Engineering a Nanobody Against a Ketosteroid Isomerase Homolog

The starting design is a 124-residue nanobody lying across several strands and a loop of its target, a ketosteroid isomerase homolog from Actinomycetes. All structures and binding changes here are computational predictions, not experimental observations.

Target sequence: MTTDHDVLRQHIAEWVELFNRGDAAAVDEFYADDGLLVPVPGHPVSGPARTAATQYLMDRGARMSAEVRRCYVAGDIALLIVDWALEGIGMVGTATDVLRREADGRWRYVIDNPAGVG

Starting nanobody: QVQLQESGGGLVQAGGSLRLSCAASGRTFSNFIMGWFRQAPGKEREFVAAIFWSGLIAYDADSVKGRFAISRDNAKNTVYLQMNSLKPEDTAVYYCAAGLLSGLVGDEENWDYWGQGTQVTVSS

The predicted pose of the binder on its target:
Amino acid sequence: MTTDHDVLRQHIAEWVELFNRGDAAAVDEFYADDGLLVPVPGHPVSGPARTAATQYLMDRGARMSAEVRRCYVAGDIALLIVDWALEGIGMVGTATDVLRREADGRWRYVIDNPAGVG
Amino acid sequence: QVQLQESGGGLVQAGGSLRLSCAASGRTFSNFIMGWFRQAPGKEREFVAAIFWSGLIAYDADSVKGRFAISRDNAKNTVYLQMNSLKPEDTAVYYCAAGLLSGLVGDEENWDYWGQGTQVTVSS
Repeated sequence: MTTDHDVLRQHIAEWVELFNRGDAAAVDEFYADDGLLVPVPGHPVSGPARTAATQYLMDRGARMSAEVRRCYVAGDIALLIVDWALEGIGMVGTATDVLRREADGRWRYVIDNPAGVG
Repeated sequence: QVQLQESGGGLVQAGGSLRLSCAASGRTFSNFIMGWFRQAPGKEREFVAAIFWSGLIAYDADSVKGRFAISRDNAKNTVYLQMNSLKPEDTAVYYCAAGLLSGLVGDEENWDYWGQGTQVTVSS
């Protein structure tokens, strides 16, 4: 049967697929309404600013690869350690992402933190 | 004592192949990104390839894409660079590096450990 770990790994895979298609609106559906993206350490964005930050990377021709290194689930909260690379712009990193299982049963980003401990 | 030690360099004809090895010792590198740089005579050191601990994510510089492949063997604490279809322009000292980086792979300051290098010479 499908575990929370499997669902969360699939969540990352689907996020990456949509990112690579260049559809920022579709990617936005993976975030809680109040979900944060931290594109620059110390500078979180949400709502339309979050979508715009994602679109900016897409517009620069970035293509994402990602691998979940660690997945920790505590009830309806998950912490994922995700290795990622953005081809075309030469960036790599390890993210620390927090997701919440919402009332509809879907996991959504509460904190998308690509710089991780940086 | 942390060390990165490269091996496998040498002289090879254009069109040939070499496999470089980088043996790491003195600590585990299980959560490090491992990589290769090279420096040709009179040039700045440039990024070649990087690979995450799991070995499932790798990123290659455009100049070597399709010709070079990075891999790692965590049981041996070793990283490899398979170099195929070698050209005279690939002549350089090749350096192994390791880092806990989030950022641009080409910025040498993002890499914490460096080997001493191994010479690769490609004759025409």

Numbering is sequential along each chain, and residues belong to the nanobody unless assigned to the target. In CDR2, F52 rests against target D83, W84, V92 and G93, L56 and I57 meet target E67, and Y59 reaches target E87 and G90. In CDR3, the backbones of G103 and V105 hydrogen-bond to those of target V92 and G90, respectively. I33, L101 and V105 also gather around target V92.

Each variant is built on the template, the best design so far.

1. Following L56Y/G103A/L104T, the complex shows impaired predicted binding. In the template, L56 touches target E67, G103 bonds to target V92, and L104 lies against target M91. The variant cannot be placed reliably, so the fate of these contacts is unknown.

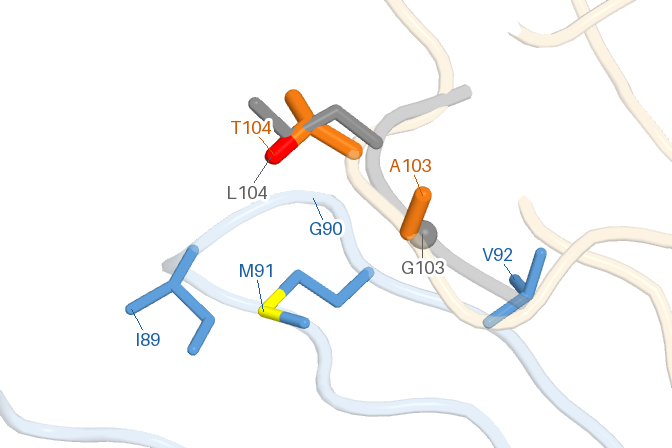
G103A and L104T beside target M91 and V92, with old side chains gray, new ones orange and target residues blue. Here and below, any dashes link polar atoms that lie close in one sampled model; the text follows the consensus of the predictions, so the two can differ.

2. Against the target, I57F/Y59I/V105Y is predicted to perform far worse than the template. No dependable pose emerges. Isoleucine cannot reproduce the hydrogen bond from Y59 to the backbone of target G90, and the new rings at 57 and 105 may be too bulky.

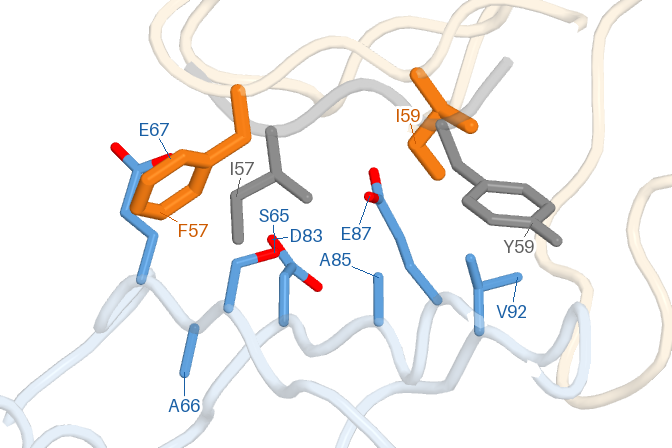
I57F and Y59I near target E67, D83 and E87.

3. The computed verdict on I57V/L104Y/G106S is improved binding, making this the template. V57 gives up contact with target A66, E67 and D83, Y104 still meets target M91, and position 106 remains unengaged. S54 gains a hydrogen bond to target D83 and L56 reaches target S65 and A66, while Y59 loses packing against target E87 and G90. The shorter residue at 57 may let CDR2 settle differently.

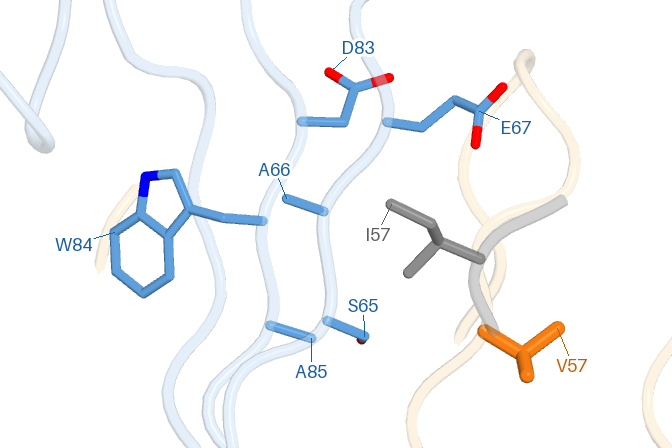
I57V beside target A66, E67 and D83.

4. As long as S54Y/L101Y/S102I is included, the binder is expected to underperform the template by a wide margin. The mutations remove the serine hydroxyls that bond to target D83 and A115, and put a large ring beside target V92. Lost bonds and crowding are plausible causes, but the pose is uncertain.

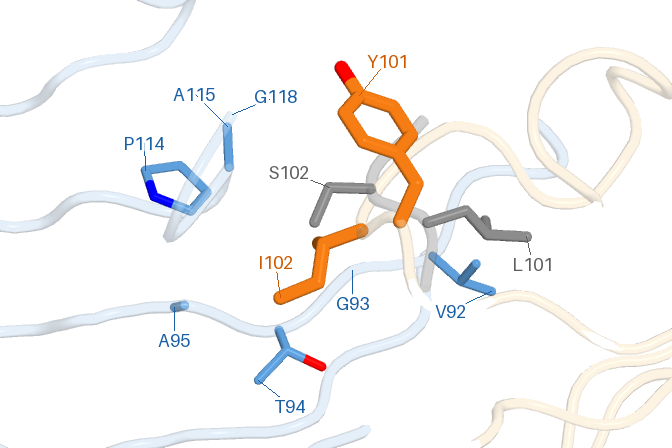
S102I and L101Y, laid onto the template's pose, near target V92 and A115.

5. Following F52R/G103F/V105L, predicted binding is severely impaired. All three original residues engage target V92, and adding charge and bulk around this nonpolar side chain may spoil the fit. There is no reliable pose to confirm this.

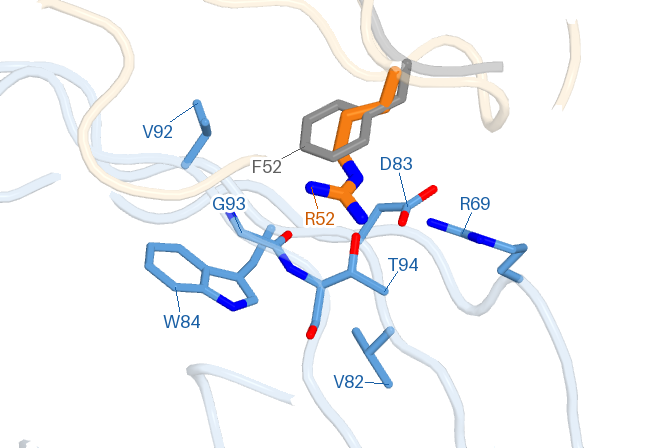
F52R, laid onto the template's pose, near target D83, V92 and G93.

6. The N31I/V57T/S102G/Y104L variant is modelled as performing far worse than the template. It removes the side chains that hydrogen-bond to target R69 (N31) and A115 (S102), along with the ring against target M91. Its placement is unresolved, leaving the cause open.

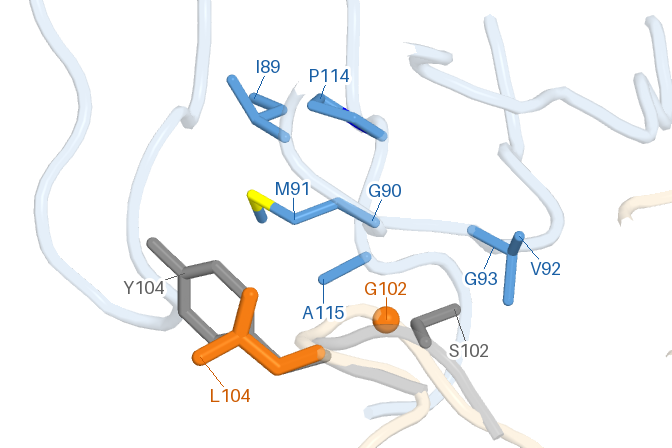
Y104L and S102G near target M91, V92 and A115.

7. The verdict on A58F/G103I/Y104L is reduced predicted binding. F58 spreads over target A85, E87, G90 and V92, a surface alanine hardly reaches, and I103 keeps its backbone bond. However, L104 only grazes target M91, and L101 loses target V92. The added CDR2 contact apparently fails to offset looser CDR3 packing.

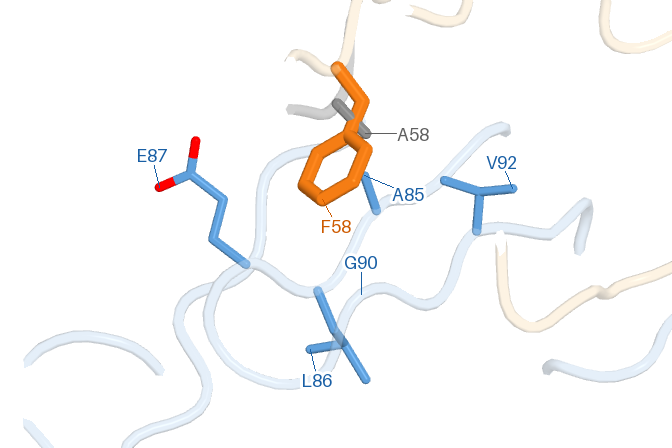
A58F beside target A85, E87, G90 and V92.

8. With I33V/F52S/L101I, the binder is expected to underperform the template. Serine loses the ring's contacts with target D83, V92 and G93. V33 only brushes target V92, although I101 stays against it, and S54 switches its hydrogen bond from target D83 to E67. Thinner nonpolar cover around target V92 may explain the decline.

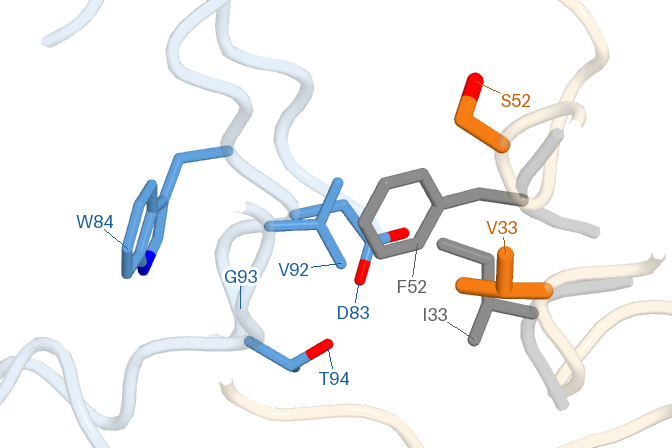
F52S and I33V near target D83, V92 and G93.

9. Following I33V/W53R/S54P/L101I, the complex shows improved predicted binding, and the variant becomes the template. W53 has no lasting contact, whereas R53 forms salt bridges with target E67 and D83, despite the like charge of target R69 nearby. P54 gives up serine's bond to target D83. Since variant 8 also carries I33V/L101I, the difference between them lies in CDR2, plausibly in keeping F52 and pairing arginine with the acids.

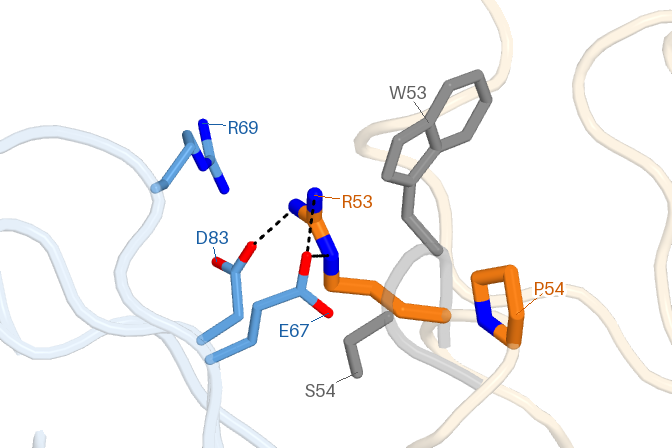
W53R and S54P near target E67, R69 and D83, with the old binder laid onto the new pose.

10. Against the target, Y59R/Y104D/V105M is predicted to perform far worse than the template. R59 and M105 preserve their predecessors' contacts, but D104 scarcely reaches target M91, and R53 loses packing against target E67. A carboxylate may suit this nonpolar spot poorly, though the contacts do not fully explain so large a drop.

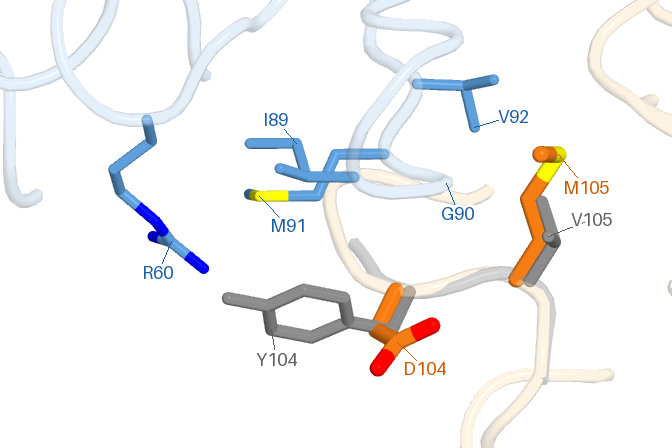
V105M and Y104D near target G90, M91 and V92.

11. The computed verdict on N31D/F52N/L56G is reduced binding. D31 draws back from target R69, N52 loses target D83 and only skims target V92, and G56 abandons target S65, A66 and D83. New contacts from V57 and Y59 seem insufficient to compensate.

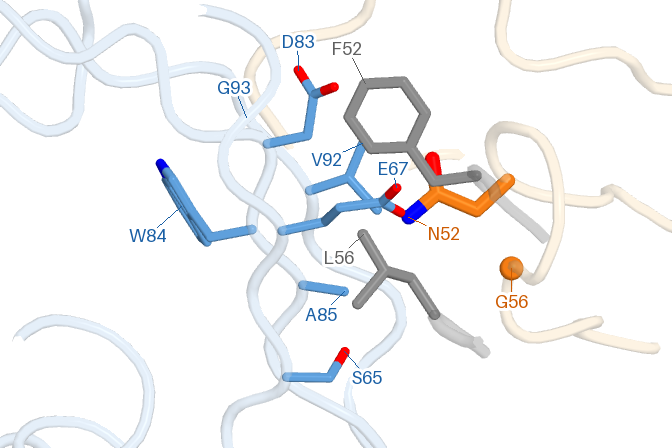
F52N and L56G near target S65, D83 and V92.

12. With A58T/Y104R/V105T included, the binder is expected to track the template closely, and the mutations are not kept. R104 has little contact with target M91. However, T58 now meets target G90, and T105 retains its backbone bond to that residue while adding one from its hydroxyl. Gains and losses may cancel.

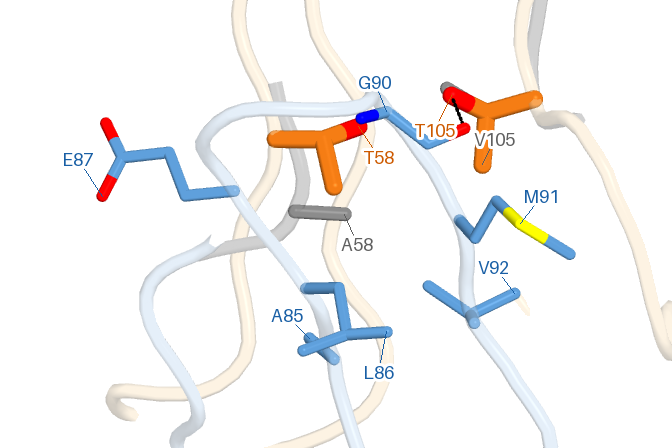
A58T and V105T near target G90 and V92.

13. Following V57T/S102G/Y104L, modelled binding is impaired. T57 remains marginal, L104 still meets target M91, and G102 gains a backbone bond to target V92. Packing is lost between R53 and target E67 and between L56 and target A66, but these changes offer no clear explanation.

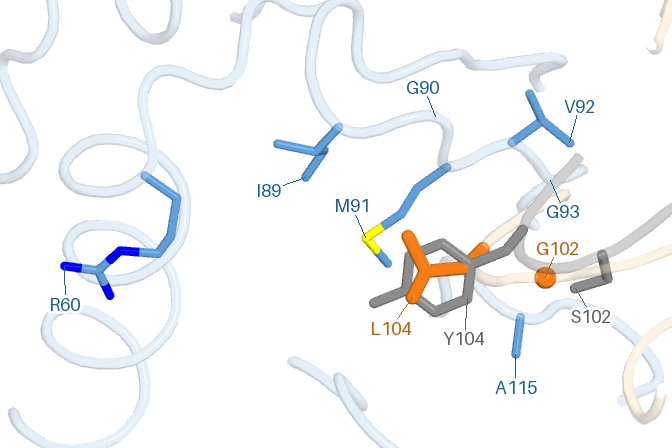
Y104L and S102G near target R60, M91 and V92.

14. The L56Y/Y59M/S102G variant is predicted to perform on par with the template, which stays in place. Y56 loses leucine's contacts with target S65, A66 and D83. M59 keeps target G90 and adds target V92, to which G102 also forms a backbone bond, perhaps balancing the loss.

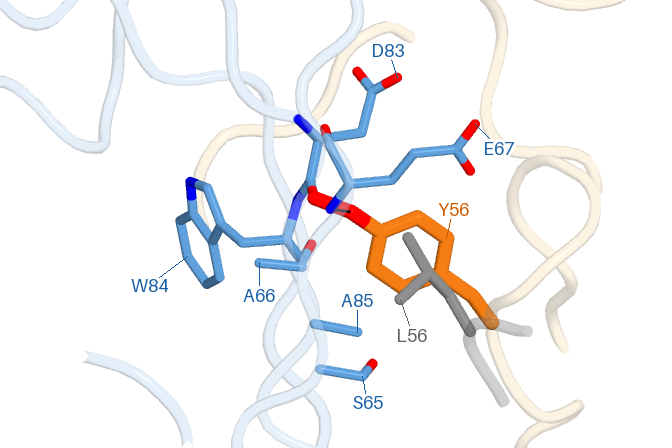
L56Y near target S65, A66 and D83.

15. The verdict on F52P/P54S/Y104L is sharply reduced predicted binding. P52 loses target D83 and hardly reaches target V92, S54 only brushes target E67, and L104 remains against target M91. Besides removing packing, moving the proline may reshape CDR2.

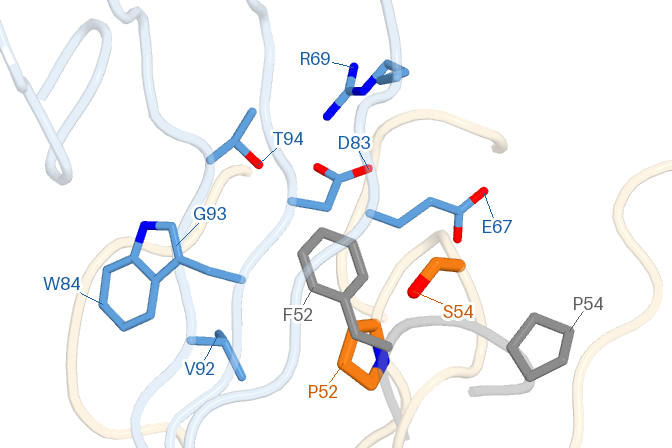
F52P and P54S near target E67, D83 and V92.

16. As long as F52L/L56G/E109S is included, the binder is expected to outbind the template, so these mutations are kept. The pose shifts, with L52 retaining target V92 and exchanging target D83 for E87. G56 releases target S65, A66 and D83, while P54 moves onto target A66, E67 and D83. Position 109 has no lasting contact before or after. Variant 11 also carries L56G, suggesting that its effect depends on its partners, perhaps a nonpolar residue at 52.

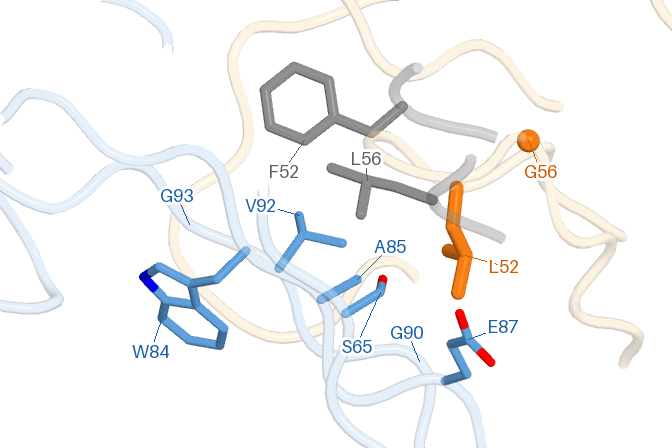
F52L and L56G near target S65, E87 and V92.

The best design is variant 16, which also inherits the mutations of variants 3 and 9. It is predicted to bind far better than the start, with a confidently modelled interface.

Final sequence: QVQLQESGGGLVQAGGSLRLSCAASGRTFSNFVMGWFRQAPGKEREFVAAILRPGGVAYDADSVKGRFAISRDNAKNTVYLQMNSLKPEDTAVYYCAAGLISGYVSDESNWDYWGQGTQVTVSS

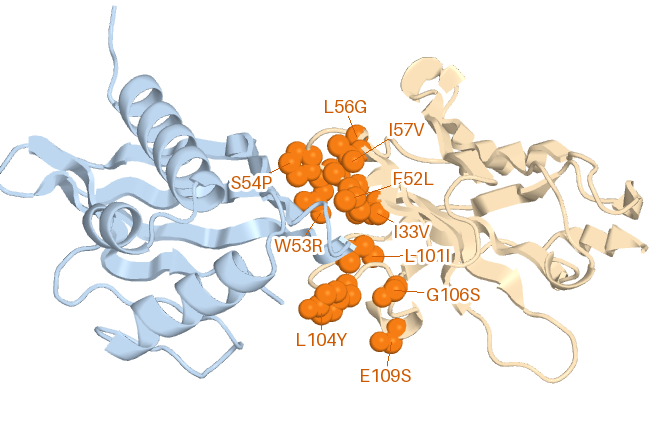
The final complex, with the target pale blue, the binder pale orange and side chains that differ from the start as orange spheres.

Because every variant combines mutations, preferences at single positions remain inferences. The predictions favor backbone pairing of G103 and V105 with target V92 and G90, together with nonpolar cover for target V92 from L52, I101 and V105. They favor arginine at 53, which in the final design bridges to target D83 and bonds to the backbone of target G93, beside a compact P54 seated on the strands. Along the target's loop from E87 to G90, V57 and Y59 supply packing. Tyrosine suits 104, where it lies against target I89 and M91 and hydrogen-bonds to target R60.

The predictions disfavor variants with polar residues or proline at 52, replacements for glycine at 103, leucine or aspartate in place of Y104, or side chains larger than valine at 105. Overall, they favor a close nonpolar fit around target V92, intact backbone pairing and a positive charge facing target D83.